Target, an LprI-like N-terminal domain-containing protein of the lysozyme inhibitor type from uncultured Sulfurovum sp. (possibly one domain of it): MKKTITLCLALLLGTSIYALAEGGIECKEDGTQMEMNKCAYDDFLRADRELNHIYQALRRAKRENILYLRNLRKAQKAWLVYRDADLDAQFSCEGGDLRSCFGSMYGLSLNSAKAELTNQRIKILREQLEEANL

Starting design, an 82-residue minibinder: QEYDIADLGIPPPSKAFVALEAFFDYLNDKQEGKDAEPYLEDLDEEDYKLMYRAIKKSGKKELLEELLKAMEKRGVPIPEDD

Predicted complex (target, then binder):
């Protein structure tokens, strides 16, 4: 009984309330289009969380180097602008109706591209974090 | 009093989050008597707009007061509400 209650709380803490309100769509790699779209969204959320972890760890490791911290912040701001612009280019749609341009795969394709760009940034920052820890 | 961006609940990485980190570095270093003005110098008008909206939405009145002081110091007008 206690283990069942703890499991339910862990599931609630591990998922957004918005996802639960949307009918509890689960990631299934060979599922419906909505289930596959959820997998890509979960991949992006995982990458986003890892990027924040690496970025904050790097700030902590470099906390005495004010010039580095200022430059890292500037670089992160520029990267966010780049990421959004690159996604806009990848998902260009005349007339703005994304479902007409990309169909039901739009969510999967967008979130996969976001995760890939985020994973590339993670790799760059992780190398700097590894260097800081030497 | 230490300022922690996690208290605002803003998901990283975002433009608002990155701006707020500079502002929190400013507040924390200022309280320690360090030269914190370079952190404010790195913020542009869009950064202040993003921070104002995030902090106002958070309901953190003391933090909003500090932001308004910094904006007045830098000559940045209060953004229009959406």
């Amino acid at each position: 009984m206690k283990k069942t209650i703890t499991l339910c709380l862990a599931l609630l803490l591990g998922t957004s309330i918005y996802a639960l309100a949307e009918g509890g769509i689960e990631c299934k790699e060979d599922g419906t289009q909505m289930e596959m779209n959820k997998c890509a969204y979960d991949d992006f959320l995982r990458a986003d969380r890892e990027l924040n972890h690496i970025y904050q760890a790097l700030r902590r490791a470099k906390r005495e180097n004010i010039l580095y911290l200022r430059n890292l912040r500037k670089a992160q701001k520029a990267w966010l602008v780049y990421r959004d612009a690159d996604l806009d280019a990848q998902f260009s749609c005349e007339g703005g109706d994304l479902r007409s341009c990309f169909g039901s795969m739009y969510g999967l394709s967008l979130n996969s591209a976001k995760a890939e760009l985020t994973n590339q940034r993670i790799k760059i920052l992780r190398e700097q974090l590894e260097e800081a820890n030497l | 009093q230490e300022y922690d961006i996690a208290d605002l609940g803003i998901p990283p990485p975002s433009k608002a989050f990155v701006a707020l980190e500079a502002f929190f570095d400013y507040l924390n270093d200022k309280q320690e008597g360090k030269d914190a003005e370079p952190y404010l110098e790195d913020l542009d008008e869009e950064d202040y707009k993003l921070m104002y909206r995030a902090i106002k939405k958070s309901g953190k009145k003391e933090l909003l007061e500090e932001l308004l002081k910094a904006m007045e110091k830098r000559g940045v007008p209060i953004p229009e509400d959406d």

The site was mostly helical, spanning target residues from Phe44 to Asp84 and mixing charged, polar and hydrophobic side chains. All structures and effects on binding described here were computed, and none was measured in an experiment. Each round edited the current lead, the best binder to that point.

## Round 1: positions 18 and 25

Lysine in place of Val18 and leucine in place of Asp25, both in the binder's first helix, ranked worse than the start. Neither design could be placed reliably on the target, so no contacts explained the result.

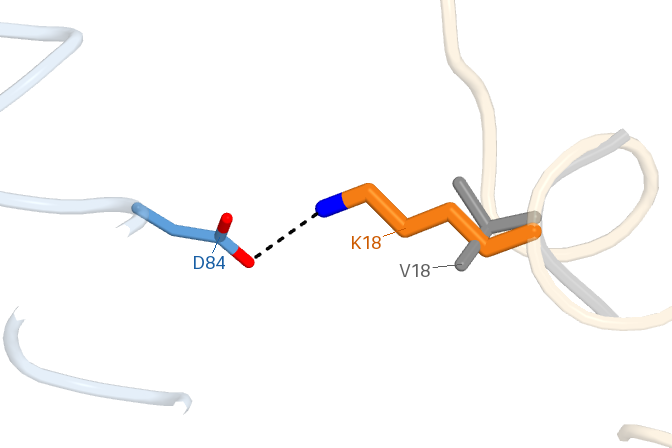
Lysine (orange) in place of Val18 (gray), with target Asp84 (blue) and the old binder laid onto the new pose. In every panel, a dashed line is a polar contact in that particular model; the discussion ignores those that don't recur across predictions.

## Round 2: position 15

Phenylalanine in place of Lys15 gave a large predicted gain and became the current lead. The binder now had a credible pose, with this first-helix ring resting against target Lys77, Leu80 and Val81. A hydrophobic ring probably suited that patch better than a positive charge beside the target's lysine.

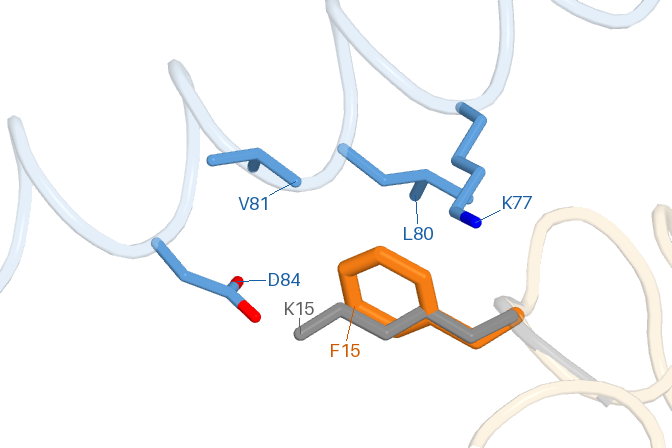
Phenylalanine in place of Lys15, with target Lys77, Leu80, Val81 and Asp84.

## Round 3: positions 21 and 42

Aspartate in place of Glu21, with methionine in place of Asp42, scored below the current lead. In the first helix, the shorter acid kept a hydrogen bond to target Gln56 but lost Tyr55 and the salt bridge to Arg59. In the second helix, methionine traded a salt bridge with target Arg70 for broader packing. The pose shifted, and either missing charge pair could have mattered.

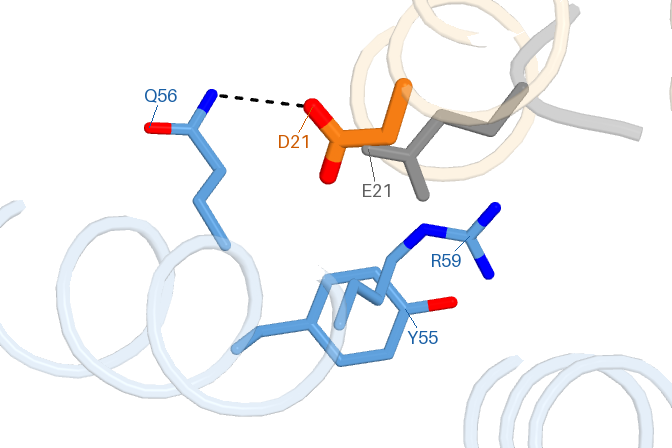
Aspartate in place of Glu21, with target Tyr55, Gln56 and Arg59.

## Round 4: positions 21 and 35

Leucine in place of Glu21 and serine in place of Asp35 left the ranking about unchanged. Leucine lay against target Tyr55, Gln56 and Arg59 without glutamate's hydrogen bonds or salt bridge, suggesting that packing in the shifted pose could compensate. Binder loop position 35 lost only a glancing contact with target Ile66. Neither edit was kept.

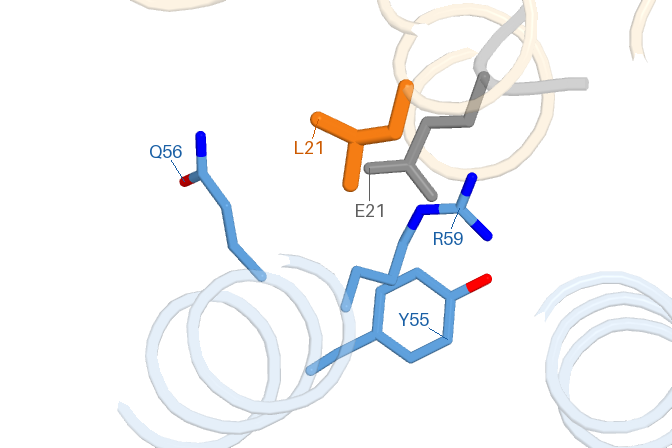
Leucine in place of Glu21, with target Tyr55, Gln56 and Arg59.

## Round 5: positions 15 and 18

With asparagine in place of Phe15 and methionine in place of Val18, predicted affinity decreased. Asparagine only grazed target Leu80, giving up most of the ring's packing. Methionine touched target Tyr55, Gln76, Lys77 and Leu80, where valine had touched Arg73 and Gln76, but its reach apparently did not make up for the ring.

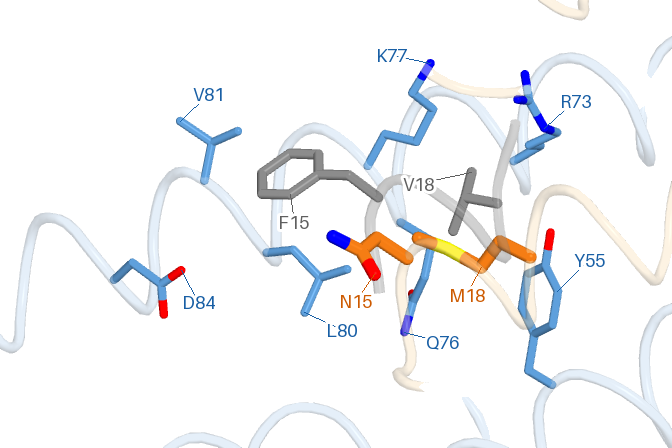
Methionine in place of Val18 and asparagine in place of Phe15, with target Tyr55, Gln76, Lys77, Leu80 and Val81.

## Round 6: position 15

Methionine in place of Phe15 brought a predicted loss. It met the same target residues, Lys77, Leu80 and Val81, although the pose moved and binder Pro13 left target Asp48. Hydrophobicity alone seemed insufficient, perhaps because a flat, rigid ring fitted better than a flexible chain.

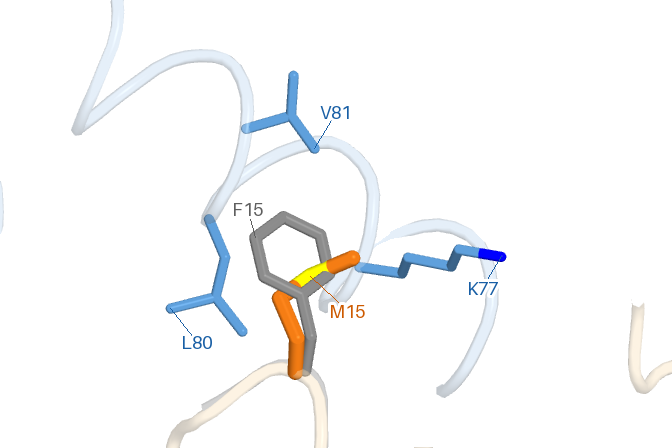
Methionine in place of Phe15, with target Lys77, Leu80 and Val81 and the old binder laid onto the new pose.

## Round 7: positions 15 and 42

Histidine in place of Phe15, with asparagine in place of Asp42, scored about level with the current lead and was not adopted. Histidine kept a ring on target Leu80 and added a hydrogen bond to Asp84, while asparagine lost the salt bridge to target Arg70. Binder Ser14 gained hydrogen bonds to target Asp48 as the pose adjusted, so gains and losses may have cancelled.

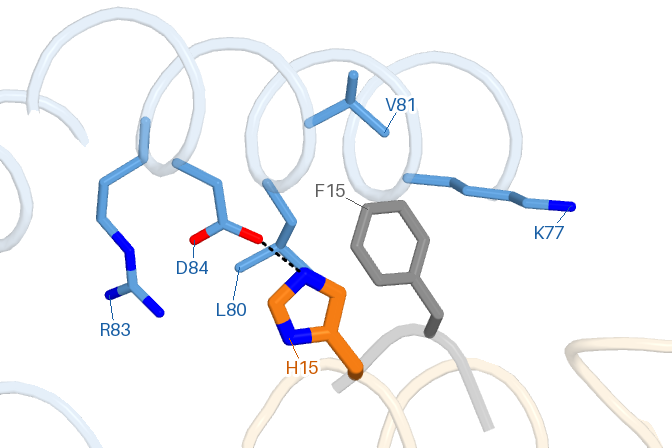
Histidine in place of Phe15, with target Lys77, Leu80, Val81, Arg83 and Asp84.

## Round 8: positions 22 and 39

Glycine in place of Ala22 and methionine in place of Tyr39 ranked far worse. Alanine's packing against target Arg73 dwindled to a faint touch, and glycine may also have loosened the first helix. In the second helix, methionine met target Leu69 instead of Ile66 and Arg70. The binder shifted, taking its Phe15 off target Leu80. The two edits' effects could not be separated.

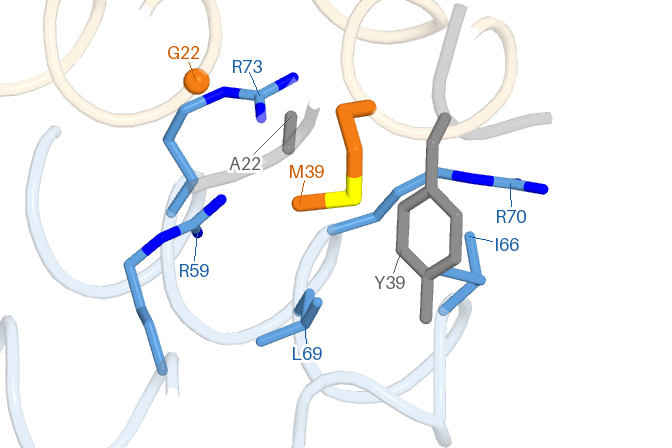
Methionine in place of Tyr39 and glycine in place of Ala22, with target Arg59, Ile66, Leu69, Arg70 and Arg73.

## Round 9: positions 13 and 39

Tyrosine in place of Pro13 and leucine in place of Tyr39 had a roughly neutral predicted effect. Binder loop position 13 exchanged packing on target Asp48 and Leu51 for backbone hydrogen bonds with Asp48 and Arg83. Leucine held target Ile66 but not Arg70. Elsewhere, a salt bridge to target Arg63 appeared as the one to Arg59 broke. The trades seemed to balance, and the current lead stayed.

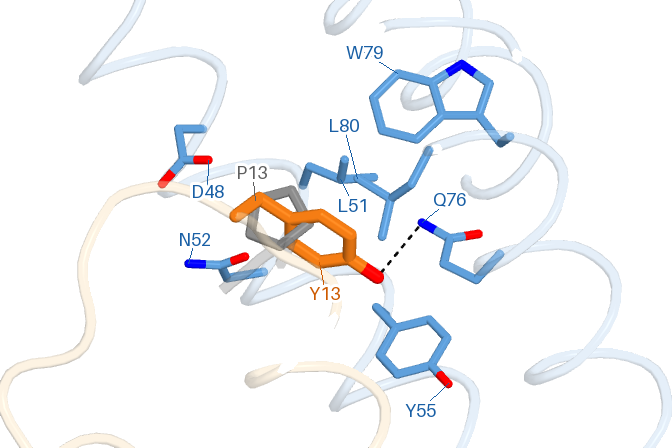
Tyrosine in place of Pro13, with target Asp48, Leu51, Asn52 and Trp79.

## Round 10: positions 39 and 43

Proline in place of Tyr39, with alanine in place of Leu43, produced a large predicted loss. The binder no longer docked reliably. Tyrosine had covered target Ile66 and Arg70, whereas the loop leucine had only brushed Arg73. Proline plausibly disrupted the second helix, though the leucine may also have supported the fold.

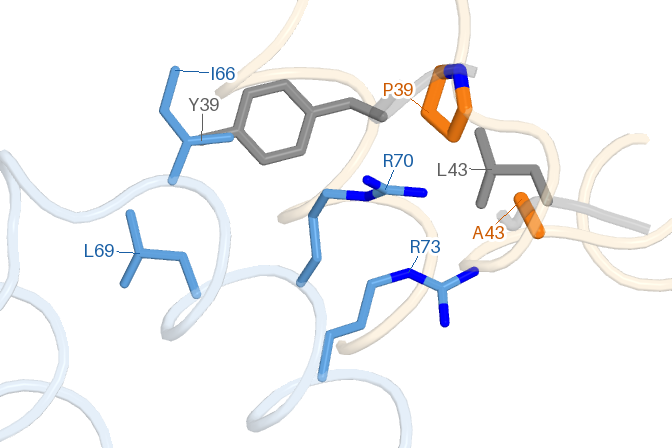
Proline in place of Tyr39 and alanine in place of Leu43, laid onto the earlier pose beside target Ile66, Leu69, Arg70 and Arg73.

## Round 11: positions 13 and 21

With serine in place of Pro13 and asparagine in place of Glu21, predicted affinity increased, and both edits entered the current lead. Serine replaced proline's packing with a hydrogen bond to target Asp48. Asparagine gave up the salt bridge but still lay against target Tyr55 and Arg59 and bonded to Gln56. The pose also changed, bringing binder Phe17 onto target Asn52, so neither edit could take sole credit.

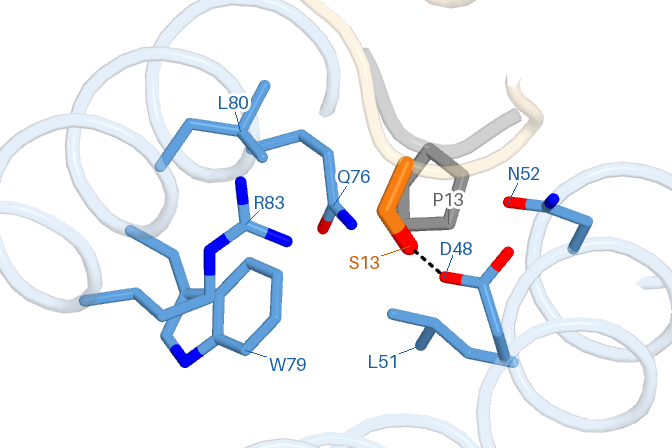
Serine in place of Pro13, with target Asp48, Leu51, Trp79 and Arg83.

## Round 12: position 11

The predicted effect of serine in place of Pro11 was negative. This loop position, previously without a lasting contact, gained a hydrogen bond to target Asp48, while binder Phe17 lost touch with target Gln56. Proline's rigidity may have been worth more than another bond to an already engaged aspartate.

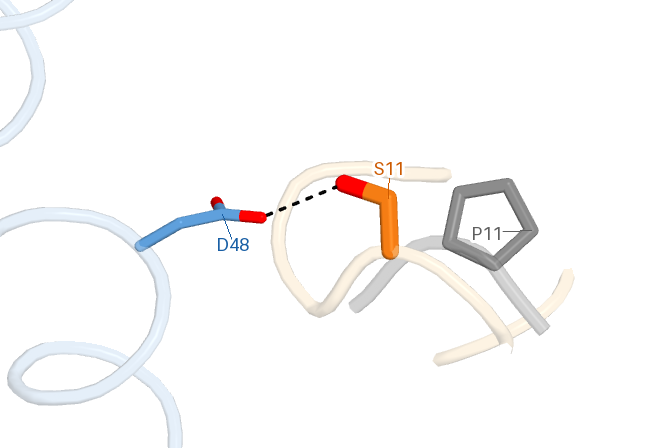
Serine in place of Pro11, with target Asp48.

## Round 13: position 42

Threonine in place of Asp42 ranked worse. In the current lead, aspartate formed salt bridges with target Arg70 and Arg73. Threonine preserved the packing and backbone hydrogen bond but neither bridge, suggesting that negative charge helped beside these arginines.

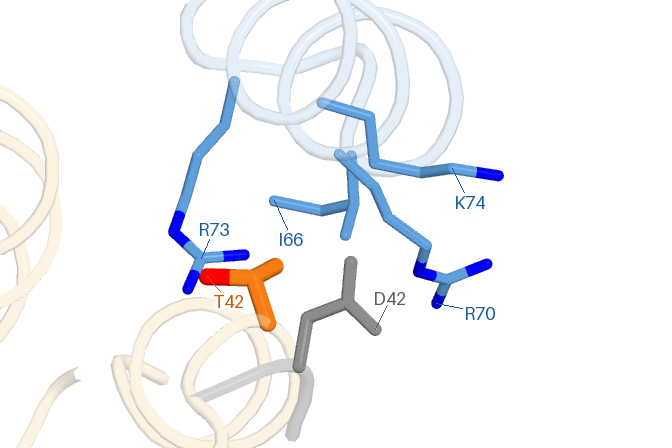
Threonine in place of Asp42, with target Ile66, Arg70, Arg73 and Lys74.

## Round 14: positions 21 and 42

Glutamine in place of Asn21 and glutamate in place of Asp42 scored far below the current lead. Each side chain grew by one carbon and kept its partners, so their own contacts did not explain the drop. Binder Pro38 lost target Ile66, and binder Glu41 lost its bridge to target Arg70, hinting that extra length disturbed the surrounding fit.

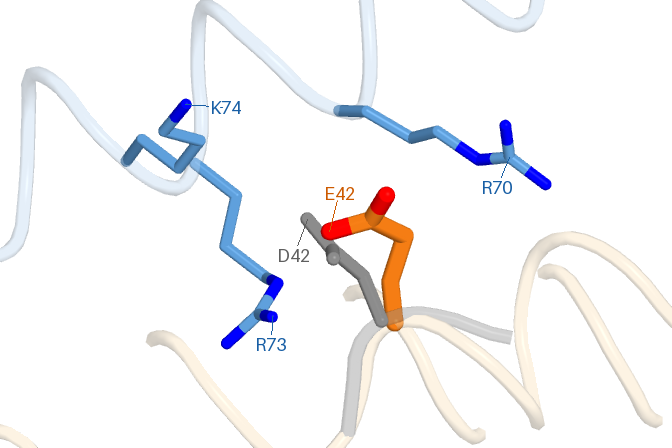
Glutamate in place of Asp42, with target Arg70, Arg73 and Lys74.

## Round 15: positions 17 and 47

Tyrosine in place of Phe17, with glycine in place of Asp47, decreased predicted affinity sharply. In the first helix, tyrosine stayed on target Asn52 and hydrogen-bonded to Gln56 but left Tyr55. Glycine erased the third helix's salt bridges to target Arg73 and Lys77 and may have weakened that helix. It looked the costlier edit, although neither was tested alone.

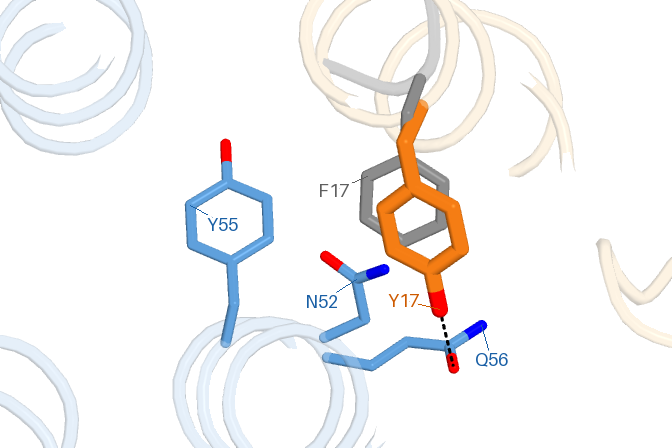
Tyrosine in place of Phe17, with target Asn52, Tyr55 and Gln56.

## Round 16: positions 10 and 17

Valine in place of Ile10 and tyrosine in place of Phe17 ranked far better, and both joined the current lead. Tyrosine kept ring contacts with target Asn52 and Tyr55 and added hydrogen bonds to Asn52 and Gln56, amides well suited to a hydroxyl partner. Binder Asn21 gained hydrogen bonds to target Arg59, though binder Asp42 lost its bridge to target Arg73.

Binder loop position 10 had no persistent target contact before or after, but an indirect contribution remained possible. The contrast with round 15 strengthened the inference that removing binder Asp47 had been costly.

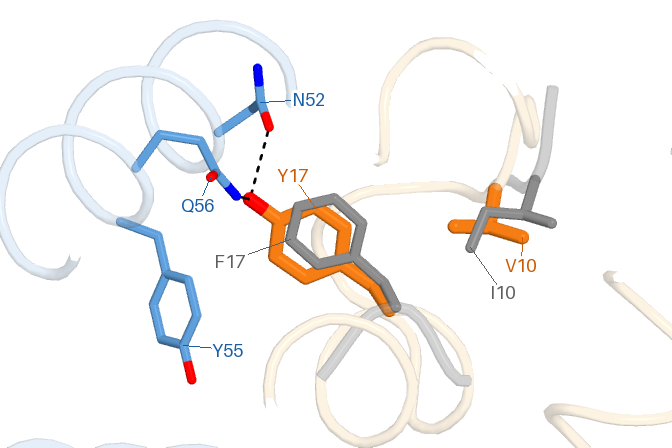
Tyrosine in place of Phe17 and valine in place of Ile10, with target Asn52, Tyr55 and Gln56.

## Round 17: positions 17 and 39

Histidine in place of Tyr17 and tryptophan in place of Tyr39 had a strongly negative predicted effect. The smaller histidine scarcely reached target Asn52 and Gln56, losing the hydrogen bonds and the packing on Tyr55. Tryptophan retained target Ile66, Leu69 and Arg70. The contacts pointed toward position 17, without excluding a cost from tryptophan's bulk.

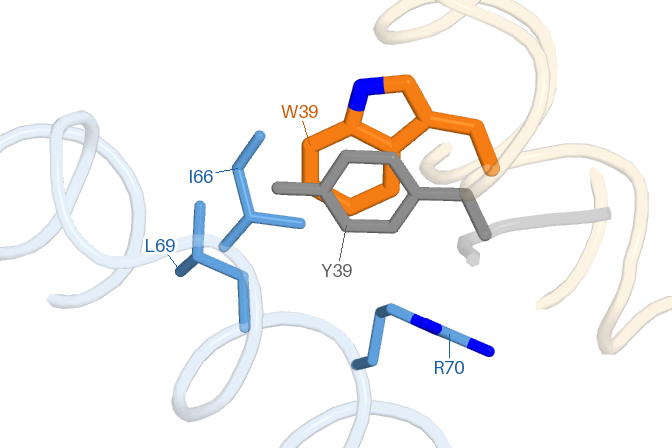
Tryptophan in place of Tyr39, with target Ile66, Leu69 and Arg70.

## Round 18: positions 13 and 15

Leucine in place of Ser13 and valine in place of Phe15 gave a predicted loss. Leucine swapped hydrogen bonds with target Asp48 and Arg83 for packing on Leu51, Asn52 and Tyr55, possibly crowding binder Tyr17, which lost contacts there as the pose moved. Valine kept target Lys77 and Leu80 but fell short of Val81. Either edit could have contributed.

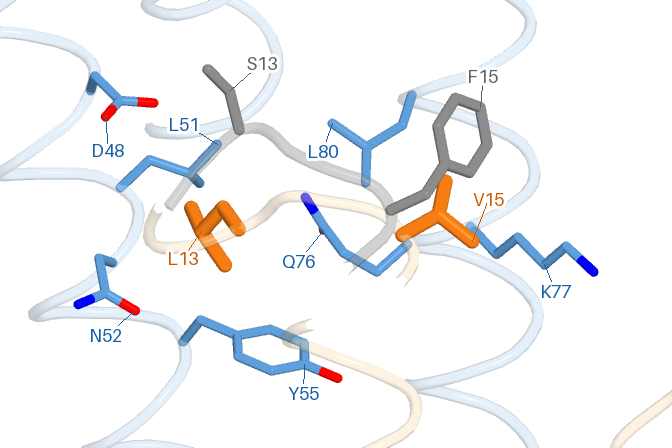
Leucine in place of Ser13 and valine in place of Phe15, with target Asp48, Leu51, Asn52, Tyr55, Lys77 and Leu80.

## The best design and what the predictions favored

The round 16 design was best overall, ranking far better than the start with a confidently modelled interface. It carried Val10, Ser13, Phe15, Tyr17 and Asn21 as its edits.

Final sequence: QEYDIADLGVPPSSFAYVALNAFFDYLNDKQEGKDAEPYLEDLDEEDYKLMYRAIKKSGKKELLEELLKAMEKRGVPIPEDD

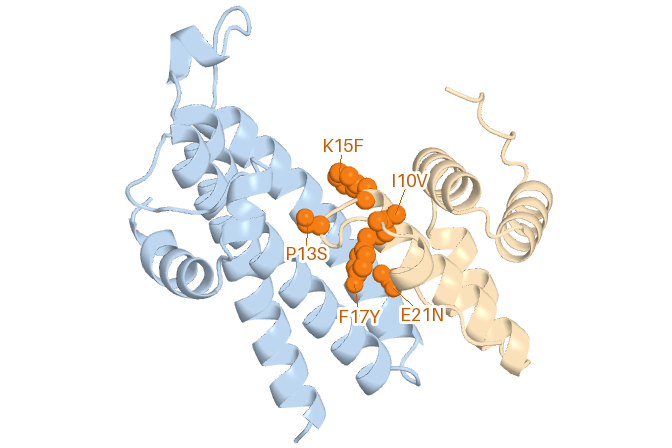
The final complex, with the target pale blue, the binder pale orange and side chains that differ from the start as orange spheres.

The predictions favored two aromatic anchors on the binder's first helix: phenylalanine at 15 against target Lys77, Leu80 and Val81, and tyrosine at 17 among target Asn52, Tyr55 and Gln56. Only the phenylalanine's gain was isolated. Compact polar residues flanked them, with serine at 13 bonding to target Asp48 and Arg83, and asparagine at 21 to target Gln56 and Arg59.

Facing the target's basic stretch, the predictions favored aspartates, at binder position 42 for target Arg70 and at 47 for target Arg73 and Lys77. Binder Asp25, Glu32 and Asp44 supplied further salt bridges, while binder Tyr39 covered target Ile66, Leu69 and Arg70.

The predictions argued against non-aromatic residues at binder position 15, glycine or proline substitutions in the contacting helices, lengthening positions 21 and 42 together, and serine in place of Pro11. Much of that evidence came from paired edits, and an added contact did not reliably bring a predicted gain.